# Tuning a nanobody against PilZ

The starting design was a 114-residue nanobody (VHH), modelled against the pilus assembly protein PilZ from Pontibacillus marinus. Every structure and every effect on binding described here was computed, not measured.

Target sequence: MFSNRTEGFRYQFGNPLPCHFQIKKVDGELIDSSEGPASIQDISPSGMRFNSELFIPETEQKDIQLSIRFTLNEYEYKFFGSIVWKKEYEHTCDYGIQLDIGQEEEEELIEQLKVYSKRLLKENNK

Starting nanobody: QVQLVESGGGLVQVGGSLRLSCVVSGSVSRLNRVGWYRQAPGKRREMVADITRSDTISYAGSVKGRFTISRDNAKKTSYLQMNNVKPEDTGVYYCRLAYYDEYWGQGTQVTVSS

The predicted pose of the binder on its target:
């Protein structure tokens, strides 16, 4: 299929998925911060949007690399990525994360999101 | 707005070489994960090569040792060096950018003739 500039697979969680993030590097310098709580709003193989009460400063001026740890279908995942945008609300922020996952992780993520979606449909129909 | 434009395709003889280029324009600060895919007539689009932000590279088994993917962030350009081409390499080659969203180019035709 001939792609357009924004088309692709993206799954939006009806109930945001809990996660924890850690700032690993800022402008290439190792930081290894403590973990902070967040919730995943949507995800695709190329990007994730998560919401957190924690404020990360200077996201437009610096290259901020994170790890994001979460559980999907009872399996634990830890992805790396970098912040590409931030949207501030009164008490929280949304962060757009470009994910740094390879082909095998991409294929597994897509398959697991399909499994997750089907399980939710069965639960909602009962 | 992000656009990807492939170039460098064309007719090449078996055993020859081509270098494909993909120039990225628009609001993209750096190329993170980039890839090259191809589609032969009547077949599904398949991954040829992929390089992550951390420089982990994957190749399709059919092109290992013959093709090389690379990236130049200063020029916002991805490259696919195709060496020792075979008839089965014929197809439309698409570049892919994974930058929070997924972006694709329009494709460039590569035709391998004997």
């Amino acid at each position: 299929m001939f792609s357009n500039r924004t088309e692709g697979f993206r799954y939006q969680f009806g109930n945001p998925l809990p996660c924890h993030f850690q700032i690993k590097k800022v402008d290439g310098e190792l930081i290894d911060s403590s973990e902070g709580p967040a919730s995943i709003q949507d995800i695709s193989p190329s990007g994730m949007r998560f919401n957190s009460e924690l404020f990360i400063p200077e996201t437009e001026q610096k290259d901020i690399q994170l790890s994001i740890r979460f559980t999907l279908n009872e399996y634990e995942y830890k992805f790396f990525g970098s912040i590409v945008w931030k949207k501030e609300y009164e008490h929280t922020c949304d962060y757009g994360i470009q994910l740094d996952i390879g082909q095998e992780e991409e294929e597994e993520l897509i398959e697991q999101l399909k499994v997750y979606s089907k399980r939710l449909l069965k639960e909602n129909n009962k | 707005q992000v656009q990807l434009v492939e170039s460098g395709g064309g007719l090449v003889q078996v055993g020859g070489s081509l270098r494909l280029s993909c120039v990225v324009s628009g609001s993209v600060s750096r190329l993170n994960r980039v890839g090259w895919y191809r589609q032969a007539p009547g077949k599904r689009r398949e991954m040829v090569a992929d390089i992550t932000r951390s420089d982990t590279i994957s190749y399709a088994g059919s092109v290992k040792g013959r093709f090389t993917i690379s990236r130049d962030n200063a020029k916002k350009t991805s490259y696919l060096q195709m060496n020792n081409v075979k008839p089965e390499d014929t197809g439309v080659y698409y570049c892919r950018l994974a930058y929070y969203d997924e972006y694709w180019g329009q494709g460039t035709q590569v035709t391998v003739s004997s």

Numbering runs sequentially along each chain, without an antibody scheme. The nanobody's CDR3 lay against the target's strands and the loop around S46, with binder Y100 resting on target G47, M48, V84, W85 and G96. CDR1 and CDR2 met the target's D100–G102 loop and the helix after it, where binder R33 and R96 formed salt bridges with target E106. Each round mutated the best design so far, called the baseline, and was compared with it.

## CDR2 and the target's D100 loop

Round 1 combined R30K/R53I/S54N/Y99V, and predicted binding was greatly reduced. Binder R30 and R53 had formed salt bridges with target D63, R53 and S54 had hydrogen-bonded to target D100, and Y99 had rested on target V84. The variant could not be placed reliably on the target, and the loss could not be assigned to any one mutation.

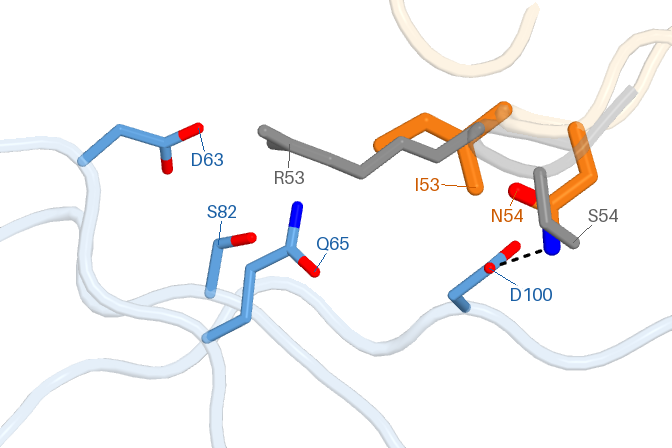
R53I and S54N near target D63, Q65, S82 and D100, with old side chains gray, new ones orange and target residues blue. Here and below, any dashes link polar atoms that lie close in one sampled model; the text counts only contacts that most of the models share.

In round 2, T52K was strongly disfavored by the calculation. Binder T52 had only grazed target D100, I101 and G102, yet with lysine no convincing complex emerged. A long, charged side chain may not fit so close to this loop, even with an aspartate nearby.

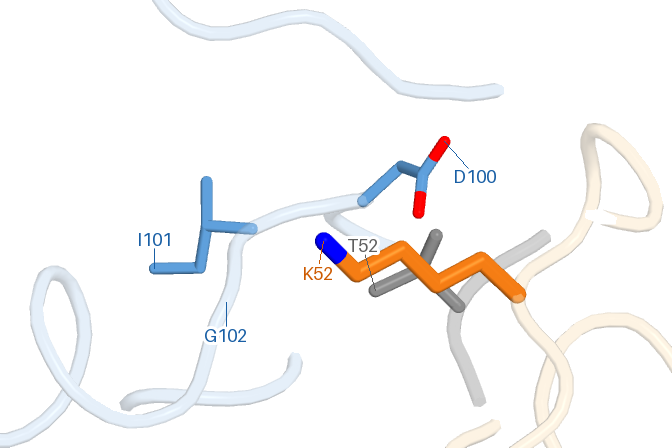
T52K beside target D100, I101 and G102.

## CDR3 along the target's strands and N-terminal segment

Round 3 tested Y100I, and predicted affinity was far lower. The binder's tyrosine had covered the target patch of G47, M48, V84, W85 and G96, while its backbone hydrogen-bonded to target R10, S46 and G47. The isoleucine variant had no dependable binding mode. Glycines leave shallow surfaces that suit a flat ring, and a shorter, branched side chain probably could not cover the same area.

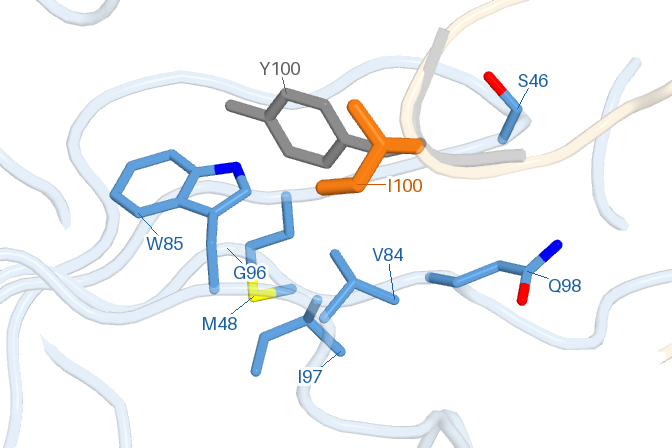
Y100I among target S46, M48, V84, W85 and G96–Q98.

With D101H in round 4, predicted binding was improved. Binder residue 101, in CDR3, gave up a salt bridge with target R10 and hydrogen-bonded to target E7 instead, while binder R53 gained contact with target Q65. This target segment carries both charges, so a largely neutral side chain that can donate or accept hydrogen bonds may suit it better than an acid. D101H entered the baseline.

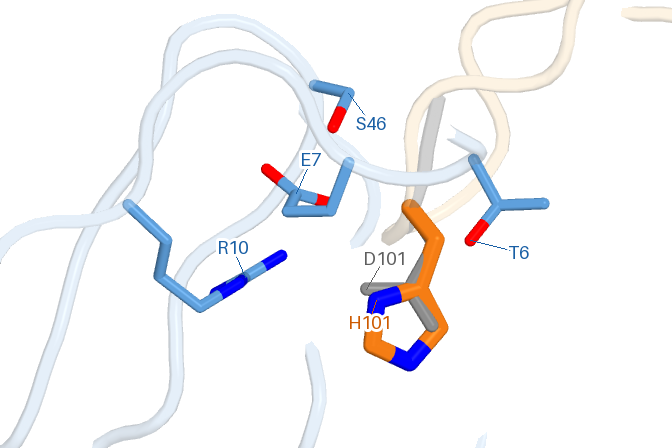
D101H with target T6, E7, R10 and S46.

## The acidic loop and helix, and the surrounding contacts

Round 5 introduced T56R, which the calculation favored. The CDR2 threonine had made no lasting contact, whereas arginine reached the backbone of target D100 and formed a salt bridge with target E105. Its length and positive charge plausibly brought an unused acid into the interface. Elsewhere, binder H101 gained a hydrogen bond to target R5, and binder N32 lost its bond to target Q98. T56R was carried forward.

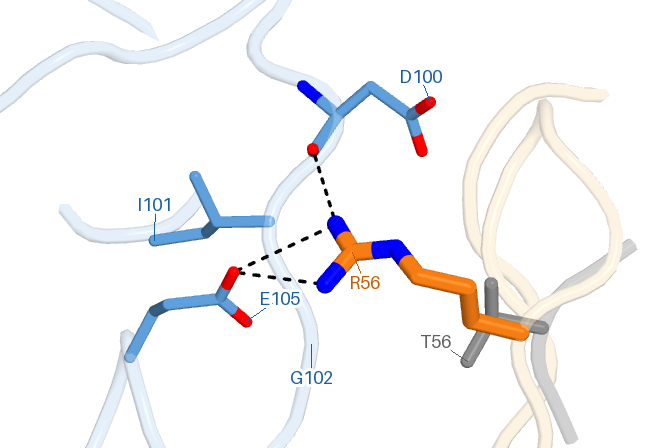
T56R with target D100, I101, G102 and E105.

Round 6 brought N32S/R53M/A98L/E102T, and predicted affinity was higher. Binder M53 lay against target Q98 and D100, keeping the backbone hydrogen bond to D100 but giving up arginine's links to target D63 and S82. Binder L98 covered target P45 as well as S46, and the backbone of binder residues 98–100 now hydrogen-bonded to target Q98. Binder S32 still touched target Q98, and T102 kept the backbone pairing with target T6.

Added nonpolar contact and a better-seated CDR3 could explain the gain, though no mutation could be credited individually. All four joined the baseline.

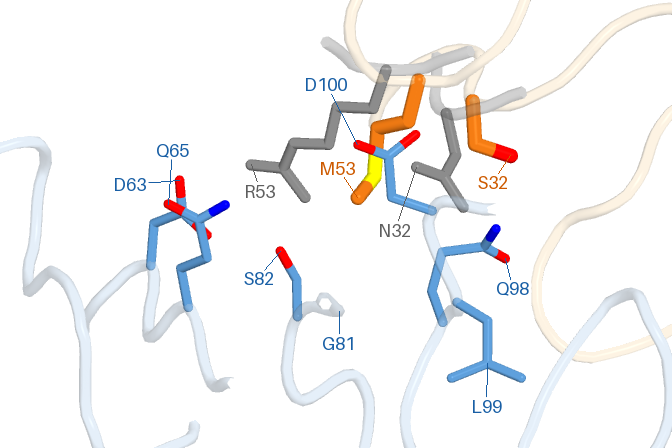
R53M and N32S near target D63, Q65, S82, Q98 and D100.

For T52S/S58I/R96Q/Y100E in round 7, predicted binding was sharply reduced, and the model found no trustworthy arrangement. Binder T52 and S58 had made only glancing contacts, but R96Q removed a charge that paired with target E106, and Y100E replaced the ring on the largely nonpolar patch with an acid. Either could have been costly, but neither was isolated.

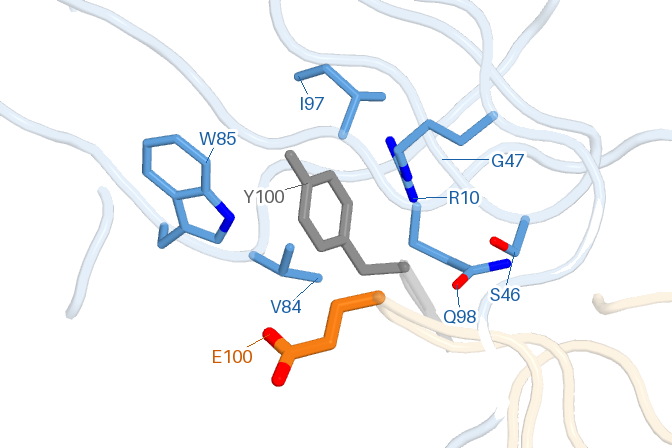
Y100E, overlaid on the earlier design's pose, with target R10, S46, G47, V84, W85 and Q98.

Round 8, R30P/S54D/R96L/L98Q, gave a much lower predicted affinity and no reliable complex. The binder lost the arginines that paired with target D63 and E106, along with the leucine on target P45. S54D also put a negative charge where serine had bonded to target D100, which may have added repulsion.

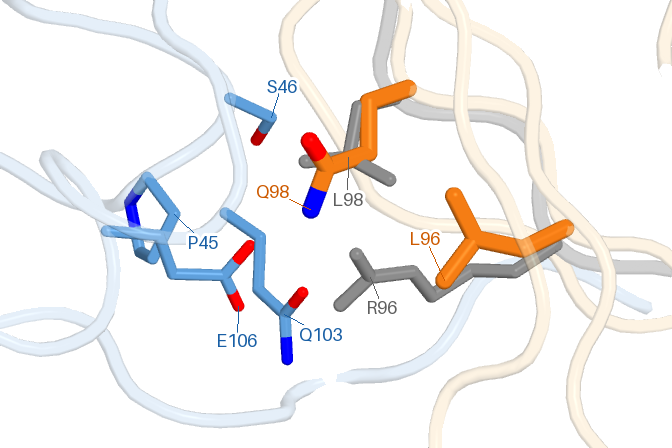
L98Q and R96L near target P45, S46, Q103 and E106.

The calculation heavily disfavored S32Y/T52A/S54T/R56Y in round 9. The nanobody's position became uncertain, leaving no new contacts to interpret. The mutations removed the arginine that reached target E105, altered both small residues beside target D100, and put a large ring where binder S32 had touched target Q98. Crowding and lost charge pairing were both possible causes.

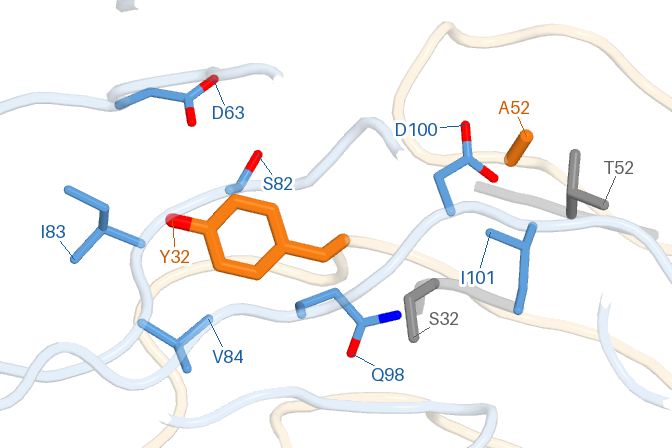
S32Y and T52A near target D63, S82, V84, Q98, D100 and I101.

In round 10, R33K/S54R/R96Y/Y100F left predicted binding much reduced, without a credible docked structure. Both binder arginines at target E106 were replaced, and a bulky arginine took over from the serine at target D100. Y100F kept the ring and removed only the hydroxyl, but in this company its own effect could not be read.

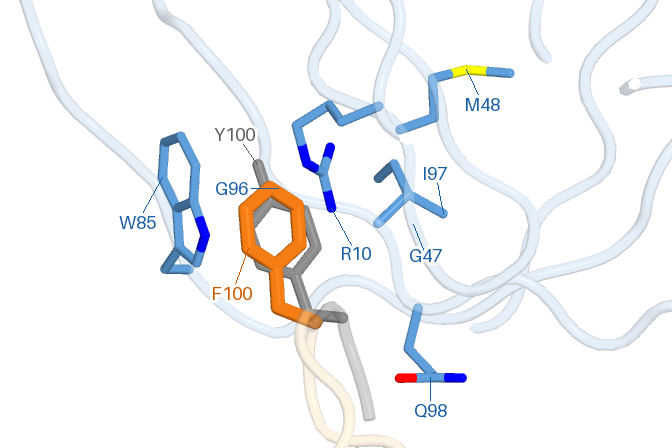
Y100F among target R10, G47, M48, W85 and G96–Q98.

## CDR2 and its neighbors around target D100–E105

Round 11 applied T52K to the current baseline, and predicted affinity was far lower. As in round 2, a light touch on target D100–G102 gave way to a complex that could not be modelled with confidence. The mutations adopted since then had apparently not made this site any more hospitable to lysine.

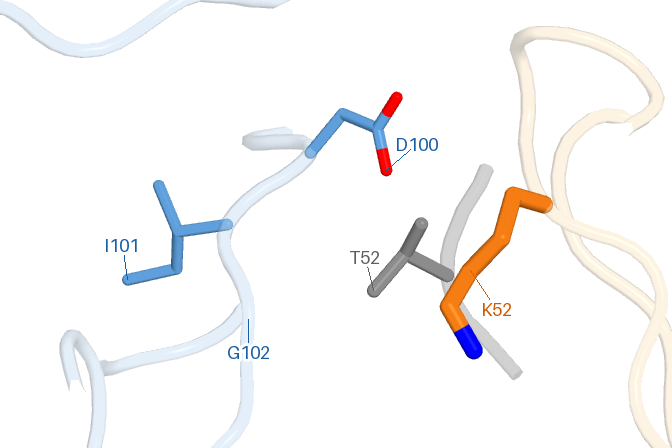
T52K next to target D100, I101 and G102.

S58I, alone in round 12, was strongly disfavored by the calculation. Binder S58 had merely brushed target Q103, so the contacts did not explain why the variant had no reliable placement. The result did suggest that S58I could have contributed to the loss in round 7.

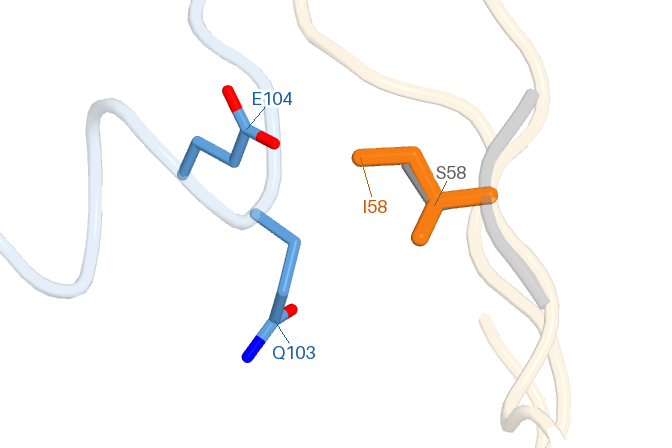
S58I, overlaid on the earlier design's pose, near target Q103 and E104.

Round 13 restored four starting residues with M53R/R56T/L98A/T102E, and predicted binding was greatly reduced. Binder R53 recovered its links to target D63 and S82, but T56 no longer reached target E105, A98 left target P45, and E102 sat near the like charge of target E106. CDR3 also lost its backbone hydrogen bonds to target Q98. The recovered polar contacts evidently did not make up for these changes, consistent with rounds 5 and 6.

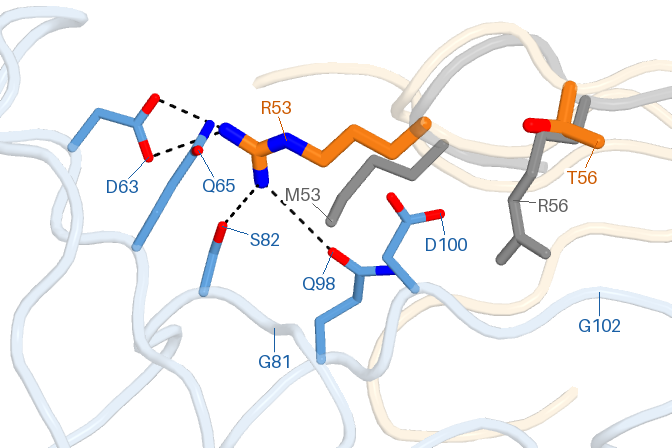
M53R and R56T near target D63, Q65, S82, Q98, D100 and G102.

## CDR1 and CDR2 facing the target's acidic residues

With R33I in round 14, predicted affinity was much lower. This CDR1 arginine had lain along target I101, G102 and E106, hydrogen-bonded to the I101 backbone and to Q103, and formed a salt bridge with E106. Isoleucine has neither the reach nor the polar tip for that role, which probably explains why no dependable complex was found.

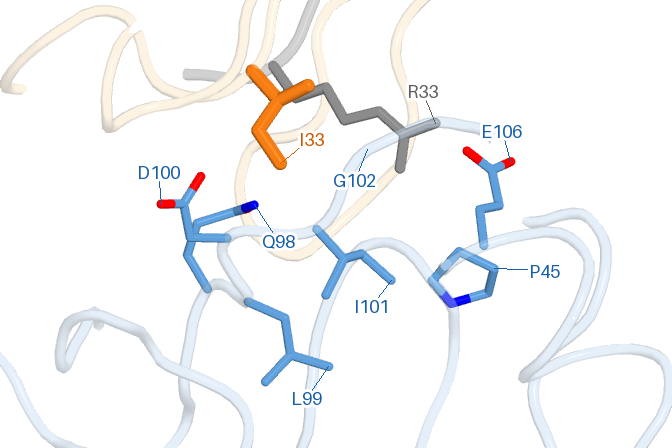
R33I with target P45, Q98, D100, I101, G102 and E106.

Round 15 tested R56Y alone, and predicted binding was reduced. Tyrosine made no persistent contact, so the links to target D100 and E105 disappeared. Binder M53 also came away from target Q98, while binder Q3 picked up target F2. The loss was milder than in round 9, suggesting that the other mutations there had added to it.

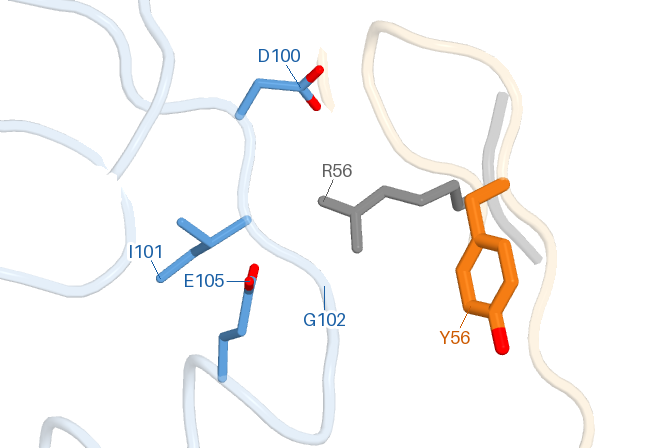
R56Y near target D100, I101, G102 and E105.

R30K in round 16 left predicted binding essentially unchanged. The CDR1 lysine did not maintain arginine's salt bridge with target D63, while binder T102 gained a backbone hydrogen bond to target E7. That salt bridge therefore seemed to contribute little, and the baseline kept R30.

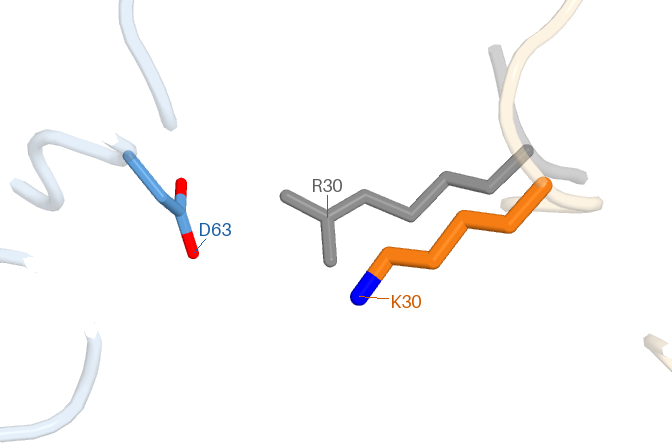
R30K beside target D63.

Round 17 tried R56H, and predicted affinity was lower. Histidine, shorter and mostly uncharged, held neither target D100 nor E105. Contacts shifted elsewhere too: binder M53 and Y99 lost their links to target Q98, and binder Y100 traded target M48 for I97. Since threonine, tyrosine and histidine all failed to engage here, arginine's combination of length and charge was the likely advantage.

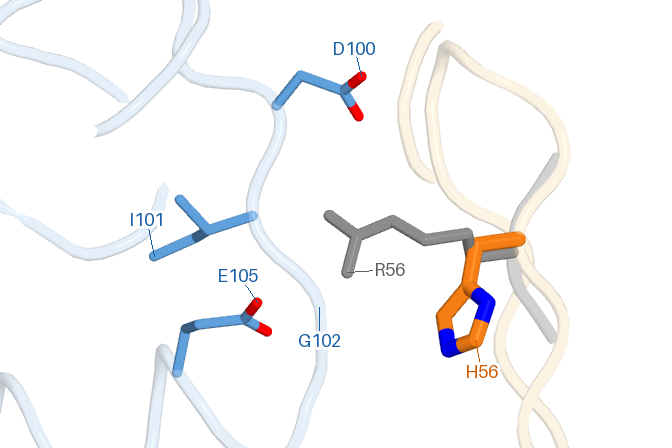
R56H near target D100, I101, G102 and E105.

In round 18, R33Y was strongly disfavored by the calculation. Tyrosine still rested on target G102, but the hydrogen bonds and the salt bridge with target E106 were gone. Binder M53 and L98 also lost contact with target Q98 and P45, respectively, although binder Y100 gained packing on target R10. As with isoleucine, bulk apparently could not replace arginine's polar network.

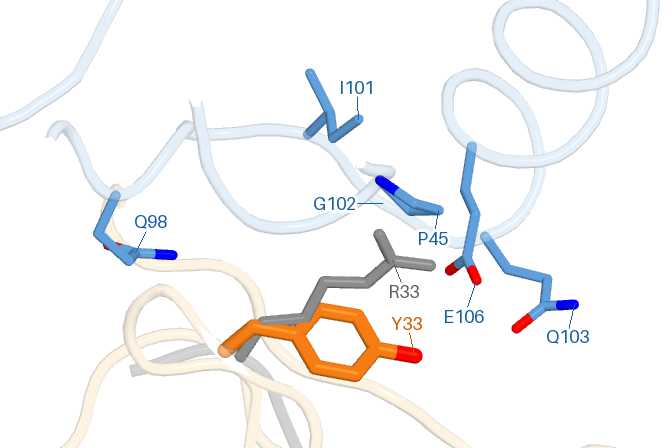
R33Y with target P45, Q98, I101, G102, Q103 and E106.

## The overall interface

The best design was the one from round 6, carrying N32S/R53M/T56R/A98L/D101H/E102T. Its predicted binding was greatly improved over the start, and its interface was modelled with moderate confidence.

Final nanobody: QVQLVESGGGLVQVGGSLRLSCVVSGSVSRLSRVGWYRQAPGKRREMVADITMSDRISYAGSVKGRFTISRDNAKKTSYLQMNNVKPEDTGVYYCRLLYYHTYWGQGTQVTVSS

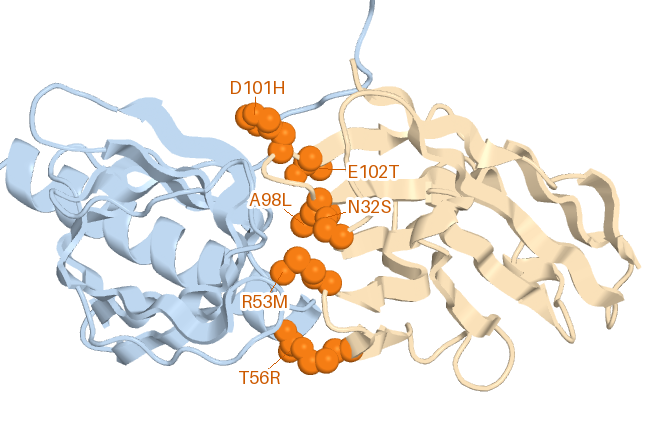
The final complex, with the target pale blue, the binder pale orange and side chains that differ from the start as orange spheres.

The predictions favored long, positively charged side chains facing the target's acidic helix: binder R33 at E106 and R56 at E105. Binder R96 also paired with target E106, but was never changed alone. On the target's strands they favored tyrosine over isoleucine at binder position 100, suggesting that the patch around G47 and W85 wants a flat ring. Beside target E7, histidine was preferred to aspartate at binder position 101.

Binder M53 and L98, supplying nonpolar contact with target Q98 and P45, were favored as part of a set with S32 and T102. The salt bridges to target D63 looked dispensable. The calculations argued against replacing binder R33, R56 or Y100 with the residues tried, and against lysine at 52 or isoleucine at 58, where the small hydroxyl-bearing originals were preferred despite making so little contact.